# Shaping a minibinder for a PNPLA domain-containing protein

The binder covers a largely hydrophobic helical surface on a PNPLA domain-containing protein from Gammaproteobacteria, with a neighboring aromatic patch and basic residues around the rim.

Target sequence: MGSQISIRAGAQALDFIRANGLPQESIKVMVGASGGPKWFVLSGLDKALLGEYFRNRTSPLDLIGTSAGSWRFSCYGQDDPLAAHERFEQGYLHTDYSEKPDPAEISHKARKLVENIVSPESVGQILNNPVFRFNLIAVRSHGLAASERKSLQMVGLGFAATGNLINRKHLSSFFTRTLFYHPTYETSEKPAFYHASDLPTERVRLTEANLVDAIMASGSIPAVMQGVKNISGAPAGCYRDGGITDYHFDMRFHQGDGLVLYPHFYSKMIPGWFDKALKHRRPLPQNTDNVVLVSPSQAFVDQLPYRKIPDRNDFARFTYDERVRYWKRVVDETRRLGDEFLELVSSNKVREVVKPL

Starting binder, 78 residues: DDFSSSFDSSFYDLLAELFIELLEEYFEEKGNEEFEEFLEEYESKGGNVEDFLELFEELYDKNGDDPFDDFYDYYFID

Predicted structure:
């Protein structure tokens, strides 16, 4: 049967899966990528993971996300994660803008969405969750990239892009990666991604005072949205979308036994936002050898309206009614991805269908 | 100034040159008289980053947000 879901694994994970299948307790870390409305294609998989695959889990699972990925994972850390996911999905699906929205309008509506996902009651749930340990990345912006004067910000972004073309390290001239980490790591072992050192990285504990601001900042797309200034407990500055440094990531997420589960939009990963056009800029194999990348197959995408997954261009391409209808149809179709994942795991057929990265 | 405090000016001159190459690729395809004038004046002034910033501000003011939003959507956001 033509598979609706694609499961690809790095060398270590591939060997493990072929020998053992993919039991939920083998997963130690989950990764959530930046992608805006592309996240809708993962709706059915998130529901399958939360409602069945991890339902009775009692051991820790470390979550790291940027942008939409961090917003998705904020749902995992709540007492009723499926209800949180529904609030996120419905809020995102019905987002509407004026004809030519400015960054203030977009940021305001995004903050309302984040506050609807993460209510005051949810904050304590996320920060005290003994199983789903939520982490996110935002970036502190420097110089021109920190400006809210759009012309100067554009120059800062352009300089960052061309510095990145020369070498990824030059991102640090314009942005400092900031990992907002789960408070349990003050008293328990930190995940490998806490120690990431490929770029200068600041580490800030998530608190009741900063959780919503951190989530908002992680999704605050440069040029499109306003930055989030002076997040409590963090170095002073303007914080923007974590996808800038970690669009789909290139770092070691987990050391030791166990696997990294990475629900993703595509069968490839692009390290940083400015790497999209750089075909040879891909994650190092040693960073992905324990990663299980789960994505929709081309056959699945070809069955969708317009033969594509949702993306941010859909706001400009469609009327509100057309966009809602299309996104809703995609969400409905993704149930098959979740169902197939669960079937492959429970039948052990995952051992036979897994492919190398 | 904030711009030069973290890097030497020769590195920023290089970044401006490379950014202009991206802008040129985009605006040449679309055709833009103000960009052509910008590029000519930038080159006549010796091509340093300080002149780039001043001229880019003028270019931005003449074109408004939309062409630059489209440029970033074309290369970076999508």
């Amino acid at each position: 049967m033509g598979s609706q879901i694609s499961i690809r694994a790095g060398a270590q994970a591939l060997d493990f899966i072929r020998a053992n299948g993919l039991p939920q307790e083998s997963i130690k870390v989950m990764v959530g990528a930046s992608g805006g409305p592309k996240w809708f294609v993962l709706s059915g998989l998130d529901k399958a993971l939360l409602g069945e695959y991890f339902r009775n889990r009692t051991s820790p699972l470390d979550l790291i996300g940027t942008s939409a990925g961090s917003w998705r994972f904020s749902c995992y850390g709540q007492d009723d994660p499926l209800a949180a996911h529904e609030r996120f999905e419905q809020g995102y699906l019905h987002t509407d803008y004026s004809e030519k929205p400015d960054p203030a309008e977009i940021s305001h509506k995004a903050r309302k969405l984040v506050e609807n996902i993460v209510s005051p009651e949810s904050v304590g749930q996320i920060l005290n969750n003994p199983v789903f340990r939520f982490n996110l990345i935002a970036v502190r912006s420097h110089g021109l990239a920190a400006s809210e004067r759009k012309s100067l910000q554009m120059v800062g972004l352009g300089f960052a892009a061309t510095g990145n073309l020369i070498n990824r390290k030059h991102l640090s001239s314009f942005f400092t990666r900031t990992l907002f980490y789960h408070p349990t790591y003050e008293t328990s072992e930190k995940p490998a991604f806490y120690h990431a050192s490929d770029l200068p990285t600041e580490r800030v504990r998530l608190t009741e005072a900063n959780l919503v601001d951190a989530i908002m900042a992680s999704g605050s797309i440069p040029a499109v949205m306003q930055g989030v200034k002076n997040i409590s407990g963090a170095p002073a500055g303007c914080y923007r979308d974590g996808g800038i440094t970690d669009y789909h990531f290139d770092m070691r997420f987990h050391q030791g036994d166990g696997l990294v589960l990475y629900p993703h939009f595509y069968s490839k990963m692009i390290p940083g936002w400015f790497d999209k056009a750089l075909k040879h800029r891909r994650p190092l194999p040693q960073n992905t050898d324990n990663v299980v990348l789960v994505s929709p197959s081309q056959a699945f995408v070809d069955q969708l309206p317009y033969r594509k997954i949702p993306d941010r261009n859909d706001f400009a391409r469609f009327t509100y009614d057309e966009r809602v209808r299309y996104w809703k149809r995609v969400v409905d179709e993704t149930r098959r991805l979740g169902d197939e994942f669960l079937e492959l795991v429970s039948s052990n057929k995952v051992r036979e269908v897994v492919k190398p990265l | 100034d904030d711009f030069s405090s973290s890097f030497d000016s020769s590195f920023y001159d290089l970044l401006a040159e490379l950014f202009i190459e991206l802008l040129e690729e985009y605006f040449e395809e679309k055709g833009n008289e103000e960009f052509e004038e910008f590029l000519e004046e930038y080159e006549s002034k010796g091509g340093n980053v300080e002149d780039f910033l001043e001229l880019f501000e003028e270019l931005y003011d003449k074109n408004g947000d939309d062409p630059f939003d489209d440029f970033y959507d074309y290369y970076f956001i999508d």

Binder helices 1 and 3 lie against the target stretch that carries M154, V155, F159, T162 and I166. Helix 4 and the tail reach toward the target's W273 and F274. All structures and effects on binding described here are inferred by computation, not observed experimentally. Each variant changes the binder and is compared with the current lead, initially the starting design.

## 1. L14→R, L18→K and D78→E

In helix 1, L14 rests against the target's I166, and L18 against T162 and I166. The terminal D78 only grazes target K276, R312 and N313.

This variant ranks worse. R14 finds no lasting partner, K18 keeps only T162, and E78 remains loosely engaged. The likely cost is the loss of hydrophobic cover over I166, which charged side chains replace poorly.

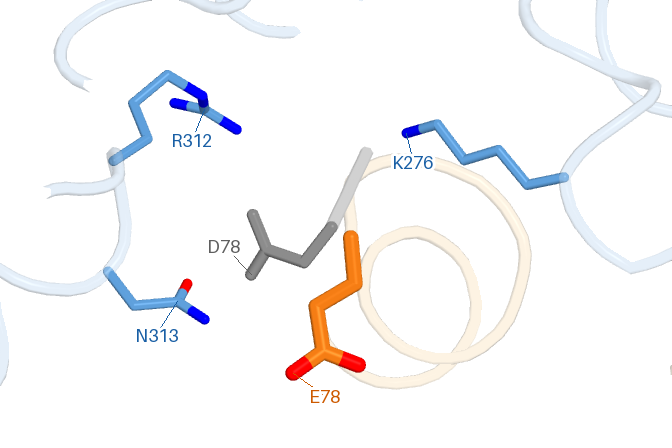
D78→E near target K276, R312 and N313, with the old side chain gray, the new one orange and target residues blue. Only one of the repeated predictions is pictured each time, with dashes for its possible hydrogen bonds; the text goes by what most predictions agree on, which may be fewer bonds.

## 2. F7→Y, L53→M and E57→R

F7 in helix 1 has no regular partner. In helix 3, L53 touches target V155, while E57 forms a salt bridge with target R149 and a hydrogen bond to S151.

The ranking is essentially unchanged, and the lead stays. Y7 remains unengaged, M53 touches target L144 as well as V155, and R57 merely brushes L152. Binder D78 gains a hydrogen bond to target Y247. The R149 salt bridge seems dispensable, unless these gains mask its loss.

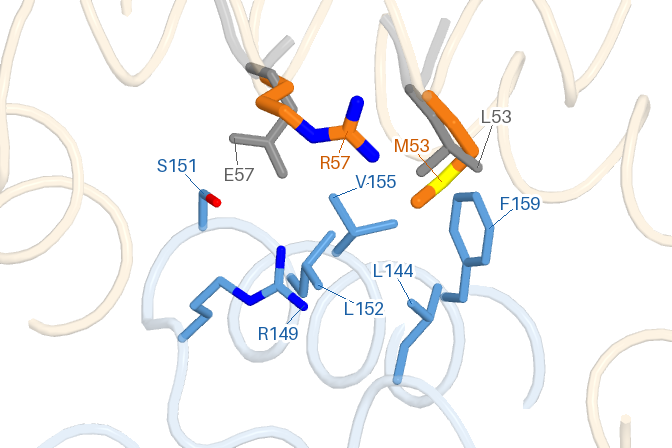
L53→M and E57→R with target L144, R149, S151, L152 and V155.

## 3. L22→Y, D66→Q and I77→F

L22 in helix 1 contacts target T162, and D66 in helix 4 pairs with target K100. In the tail, I77 lies against target W273 and R312, its backbone hydrogen-bonded to K276.

The modelled interaction gets stronger, and all three changes enter the lead. Y22 keeps T162, and Q66 gives up the salt bridge. F77 now meets target I221, V224 and W273, while binder D78 gains a salt bridge to target K38 and a hydrogen bond to Y247. The larger ring reaching a hydrophobic patch is a plausible explanation, though it is not tested alone.

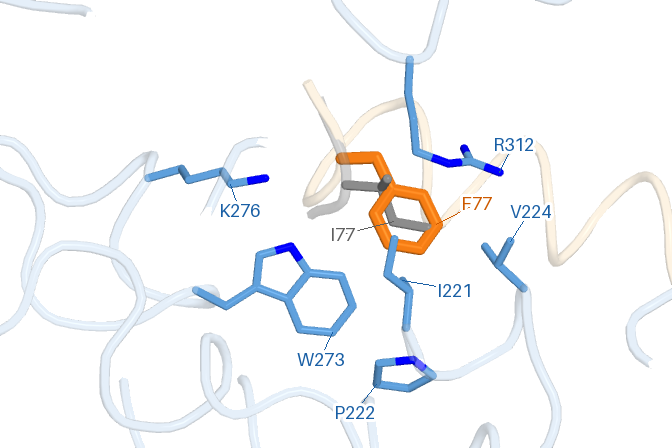
I77→F among target I221, V224, W273, K276 and R312.

## 4. S4→F and F76→Y

S4, in the N-terminal loop, makes no sustained contact. F76 in helix 4 sits against target A161 and F274, with backbone hydrogen bonds to W273 and K276.

The pair scores far below the lead, and the binder can no longer be placed reliably. A hydroxyl may be unwelcome in the nonpolar surroundings of position 76, but the new phenylalanine could also contribute.

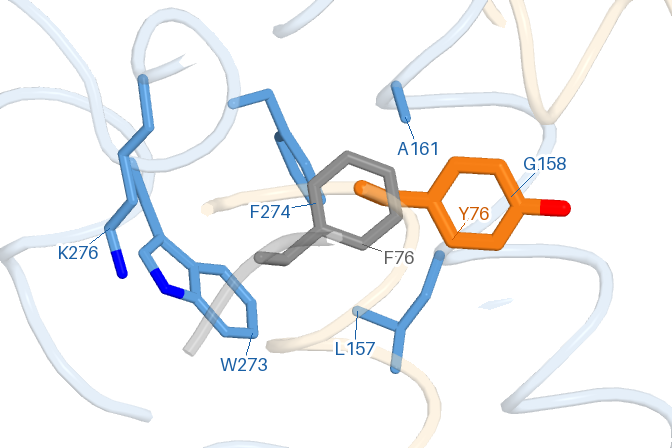
F76→Y near target A161, W273, F274 and K276, with the variant laid onto the earlier design's pose.

## 5. L53→Q and F56→Y

These helix 3 residues share the target's V155. In the current lead, L53 also touches target L144, and F56 touches S151.

A large drop in rank follows, with no dependable binding geometry. Both changes bring polar groups to the cover over V155, where shedding water without finding a hydrogen-bond partner would probably be costly.

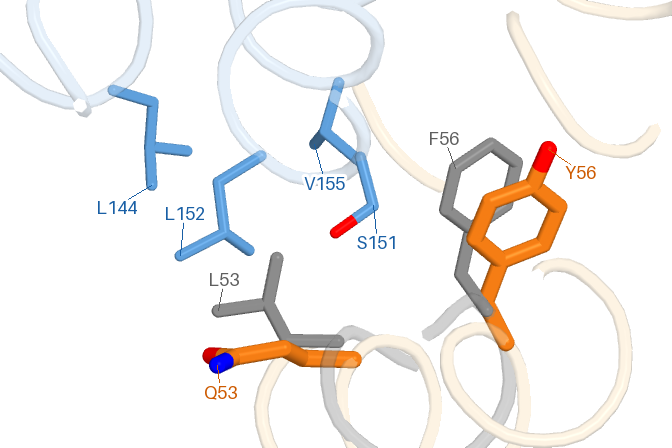
L53→Q and F56→Y near target L144, S151 and V155, with the variant laid onto the earlier design's pose.

## 6. D69→Q, Y72→F and Y74→D

All three lie in helix 4. D69 pairs with target K150. Y72 touches target M154 and L157 and hydrogen-bonds to the backbone of M154 and G158. Y74 has no consistent target partner.

This combination ranks far worse, and its placement is uncertain. It removes a salt bridge and a hydrogen-bonding hydroxyl while adding charge to an acidic helix, so several explanations are open.

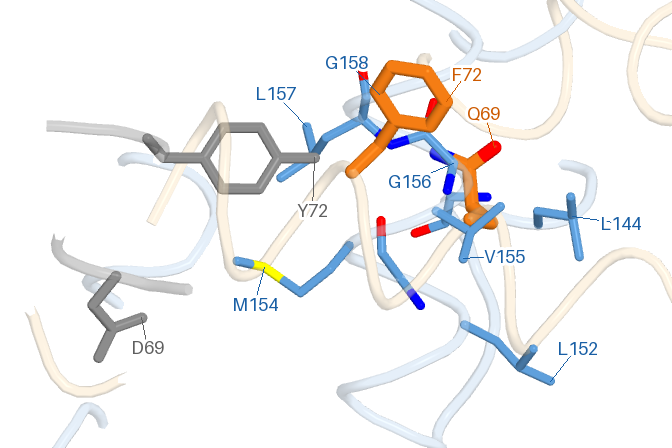
Y72→F and D69→Q near target M154, L157 and G158, with the variant laid onto the earlier design's pose.

## 7. F3→Q and D69→Q

F3 touches target L144 and F159 in the starting design but has no stable contact in the current lead. D69 forms the salt bridge with target K150.

The variant scores above the lead, and both changes are carried forward. Q3 stays free, Q69 hydrogen-bonds to the backbone of target A223, and binder Y72 adds packing against target G158. A neutral amide may anchor helix 4 better here, although removing an idle hydrophobic ring could help too. D69→Q alone is unlikely to explain variant 6.

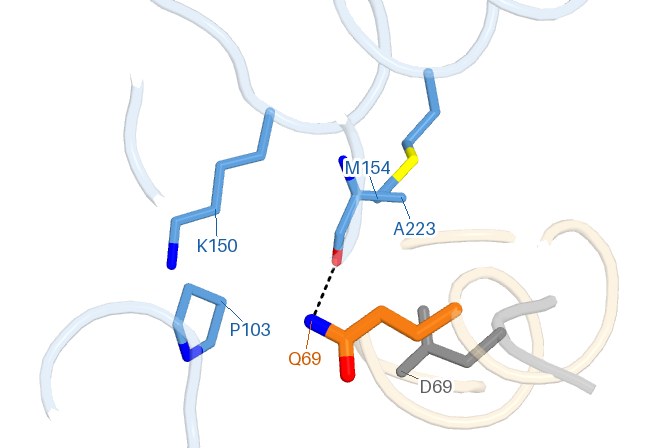
D69→Q with target P103, K150, M154 and A223.

## 8. V49→A and D78→N

V49 in helix 3 touches the target's F159, and D78 now forms a salt bridge with target K276.

These changes are expected to reduce affinity. A49 loses F159, N78 trades the salt bridge for a hydrogen bond to target N313, and binder Y72 loses its packing against target G158. A new contact between binder F7 and target S173 apparently does not compensate. Either the shorter side chain or the missing charge could be responsible.

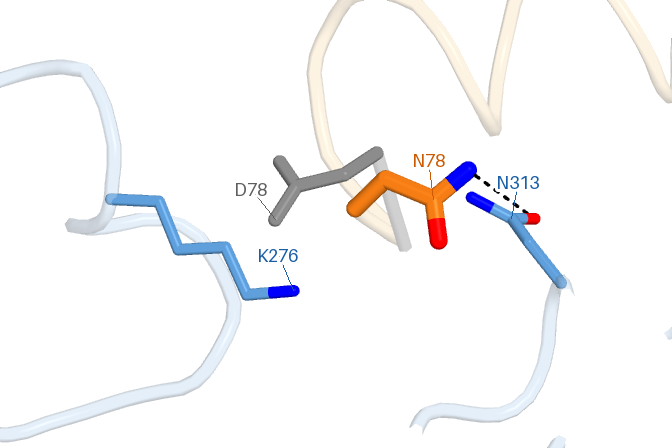
D78→N beside target K276 and N313.

## 9. F11→W, Y12→N and L15→Q

In helix 1, F11 touches target H170, and Y12 touches F159 and F174. L15 nestles among target F159, T162 and F174, with a backbone hydrogen bond to T162.

The modelled interaction becomes much weaker. W11 extends to target G163 and I166, but N12 hardly reaches F159. Q15 touches F159 and hydrogen-bonds to its backbone while losing T162 and F174. Binder L14 also leaves target I166. The amides probably make poor substitutes for hydrophobic packing around the two target phenylalanines.

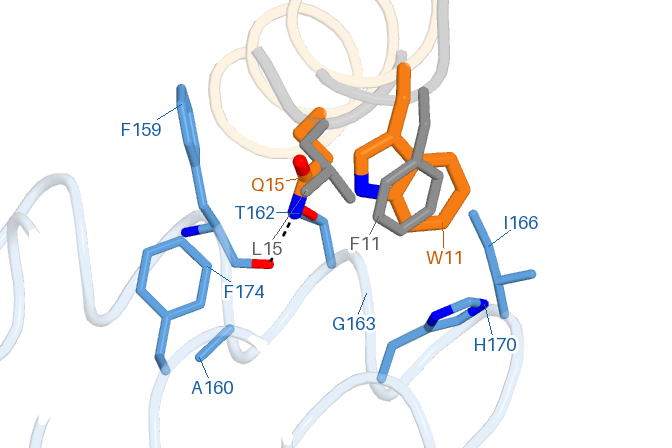
L15→Q and F11→W with target F159, T162, I166, H170 and F174.

## 10. Y75→N and F76→Y

Y75 in helix 4 has no persistent target contact. Its neighbor F76 rests against target A161 and F274, its backbone bonded to K276.

The result ranks far below the lead. N75 skims K276, and Y76 keeps the ring contacts but loses the backbone bond. Helix 1 loosens too: L14 and L18 leave target I166, and L15 loses its bond to T162. Tyrosine at 76 is again a suspect, though Y75→N may also disturb the binder.

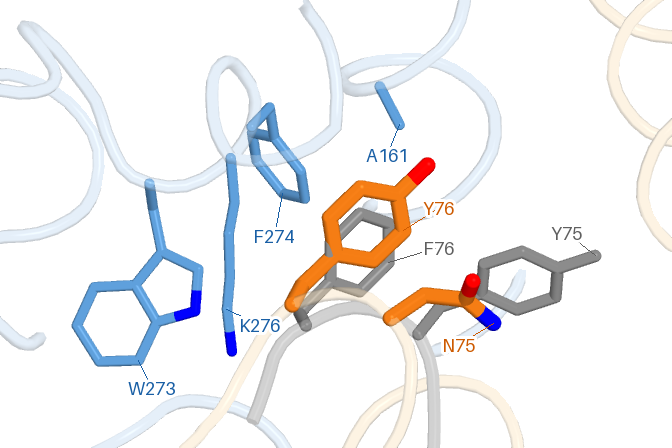
F76→Y and Y75→N near target A161, W273, F274 and K276.

## 11. Y60→F and Y72→F

Y60 in helix 3 lies along target K150, S151 and M154. Y72 contacts target M154, L157 and G158 and hydrogen-bonds to the backbone there.

The variant scores about level with the lead, which is retained. Both phenylalanines preserve the packing, although the hydrogen bonds from position 72 disappear. The rings seem to matter more than their hydroxyls. This makes Y74→D the likeliest cause of the drop in variant 6, perhaps through the binder's own fold.

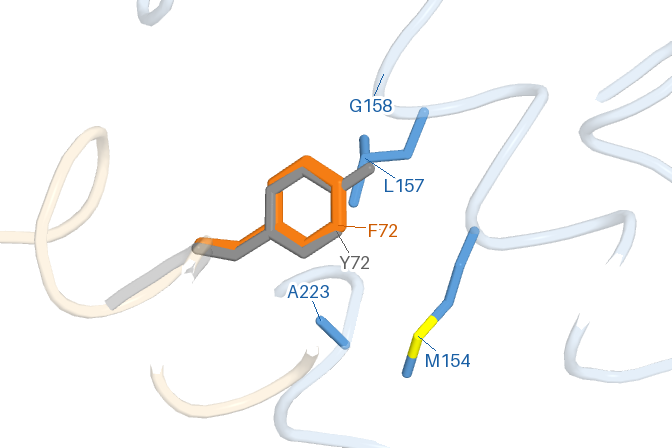
Y72→F with target M154, L157, G158 and A223.

## 12. F19→Y, F56→M and E57→M

F19 in helix 1 lies over target G158 and F159. F56 covers target S151, M154 and V155, while E57 pairs with target R149 and touches L152.

Predicted binding is far weaker, and no convincing arrangement emerges. Since variant 2 tolerates losing the R149 bridge, the aromatic positions are the stronger suspects. There may be little room for a hydroxyl near G158, and methionine lacks the broad face of F56.

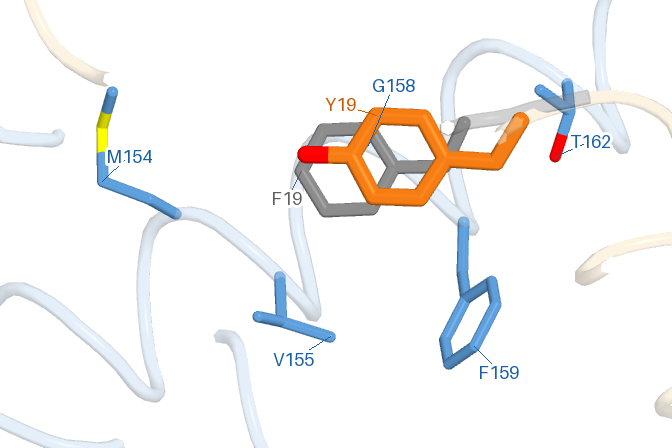
F19→Y near target V155, G158, F159 and T162.

## 13. L15→T, A16→Y and E57→M

L15 contacts target F159, T162 and F174, and A16 sits against F159. E57 supplies the salt bridge to target R149.

This set ranks much worse, leaving the binder's position unresolved. Threonine is shorter than leucine and less favorable in a helix, while tyrosine needs far more room than alanine. Either could spoil the fit around F159.

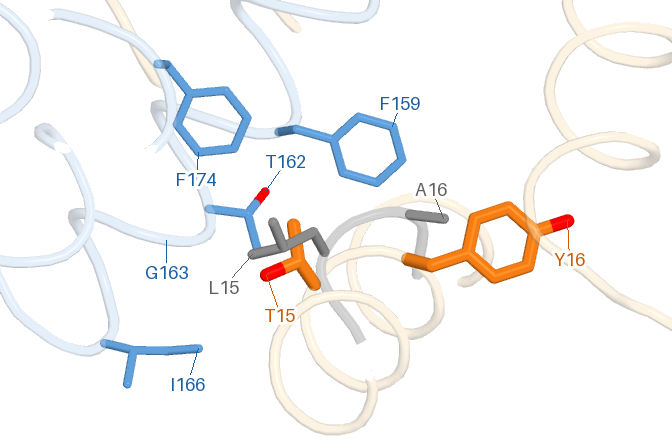
L15→T and A16→Y near target F159, T162 and F174.

## 14. A16→S, L53→H and Q69→A

A16 touches target F159, L53 touches V155, and Q69 hydrogen-bonds to the backbone of target A223.

The changes are expected to reduce affinity sharply, and the model offers no trustworthy placement. Two hydrophobic contacts become more polar and the amide is removed, so the causes cannot be separated. The pattern at 53 nevertheless fits a nonpolar preference: methionine is tolerated, whereas variants with glutamine or histidine fare poorly.

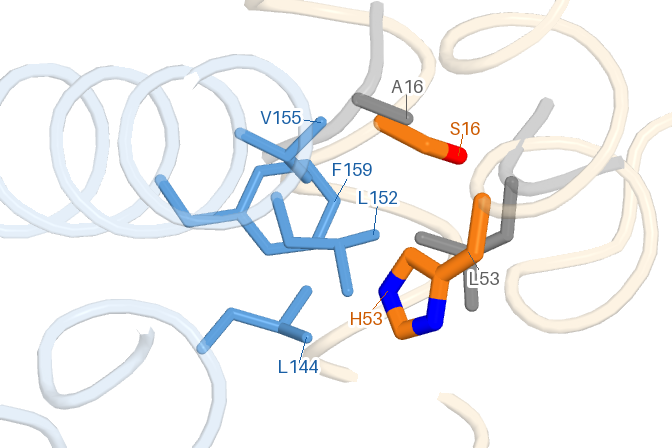
L53→H and A16→S with target L144, L152, V155 and F159.

## 15. L15→Q, F19→Y and F56→Y

L15 and F19 flank the target's F159 from helix 1, and F56 covers target M154 and V155 from helix 3.

Together the changes score far below the lead, without a well-defined docking position. Each adds a polar group to the hydrophobic center, the likely problem. All have appeared in other poorly ranked combinations, but none by itself.

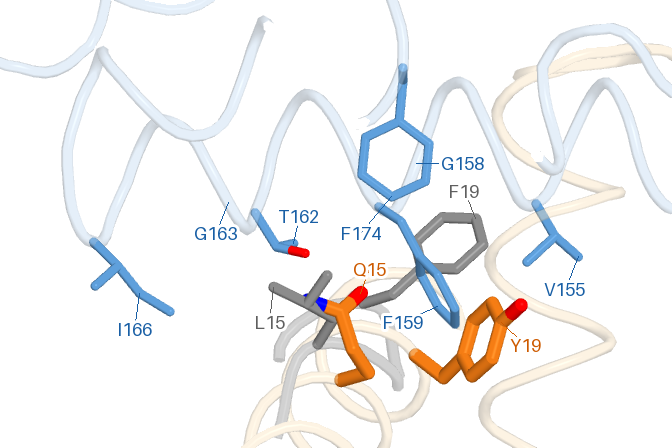
L15→Q and F19→Y near target G158, F159, T162 and F174, with the variant laid onto the earlier design's pose.

## 16. S5→P and F76→Y

S5 in the N-terminal loop holds no regular contact. F76 meets target A161 and F274, with its backbone bonded to K276.

The modelled interaction weakens greatly. Yet P5 remains unengaged and Y76 keeps those contacts, while binder E57 merely shifts from target L152 to S151. The contacts do not explain the loss. Still, F76→Y has now ranked far worse with three different companions, suggesting that the hydroxyl is poorly accommodated.

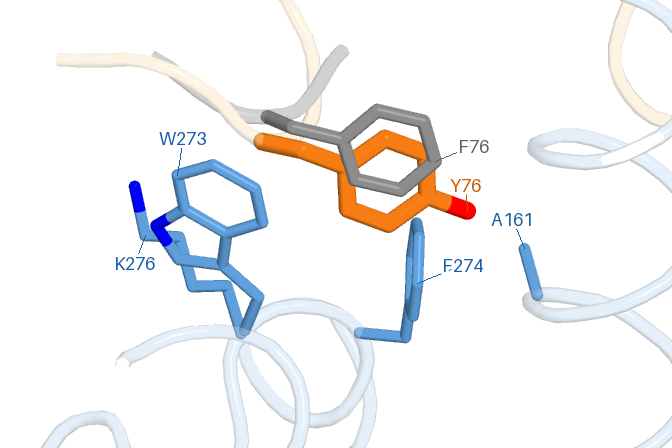
F76→Y with target A161, W273, F274 and K276.

## 17. N63→F and D65→E

N63 in helix 3 has no lasting target partner, and D65 in helix 4 forms a salt bridge with target K150.

This variant ranks far worse. F63 finds no partner and E65 keeps the bridge. Binder E57 shifts from target L152 to S151, and the backbone of binder D78 gains a hydrogen bond to target R312. These small differences do not account for the drop.

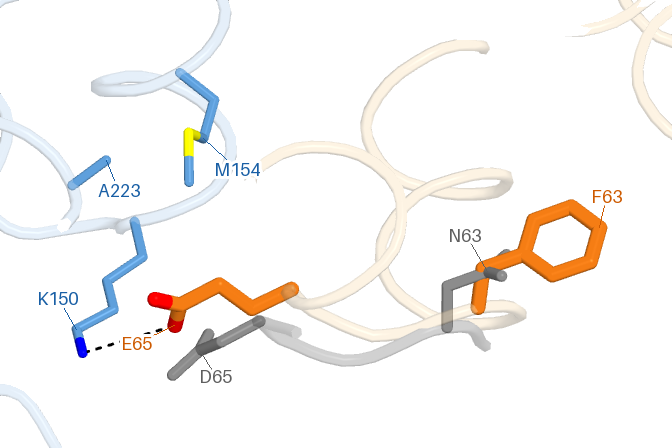
D65→E and N63→F with target K150, M154 and A223.

## What the predictions favor

The best design is variant 7, carrying F3→Q, L22→Y, D66→Q, D69→Q and I77→F. It ranks far better than the start, and its interface is predicted with confidence.

Final binder: DDQSSSFDSSFYDLLAELFIEYLEEYFEEKGNEEFEEFLEEYESKGGNVEDFLELFEELYDKNGDQPFQDFYDYYFFD

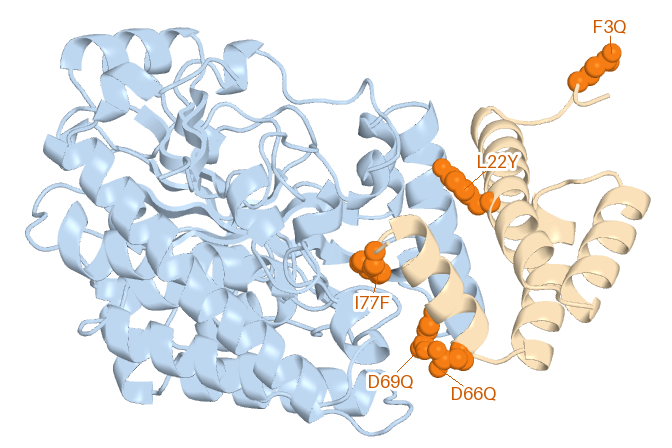
The final complex, with the target pale blue, the binder pale orange and side chains that differ from the start as orange spheres.

The predictions favor continuous hydrophobic cover over the target's central helix. Binder Y12, L15, a small A16, F19, V49 and F52 surround target F159, and L14 and L18 cover I166. Over target M154 and V155, the models favor leucine or methionine at binder position 53, phenylalanine at 56, and either phenylalanine or tyrosine at 60 and 72.

Near the binder's tail, phenylalanine is favored at 76, against target A161 and F274, and at 77, against I221 and W273. At the rim, the best design uses Q69 to reach the backbone of target A223, and binder D65, D73 and D78 to meet target K150, R312 and K276. Individual salt bridges can be given up, so close packing appears the higher priority.

Most assignments rest on combined changes, but the predictions consistently argue against polar or charged groups in the hydrophobic center and against tyrosine at 76. They also suggest caution at binder positions such as 63 and 74, which may matter without touching the target.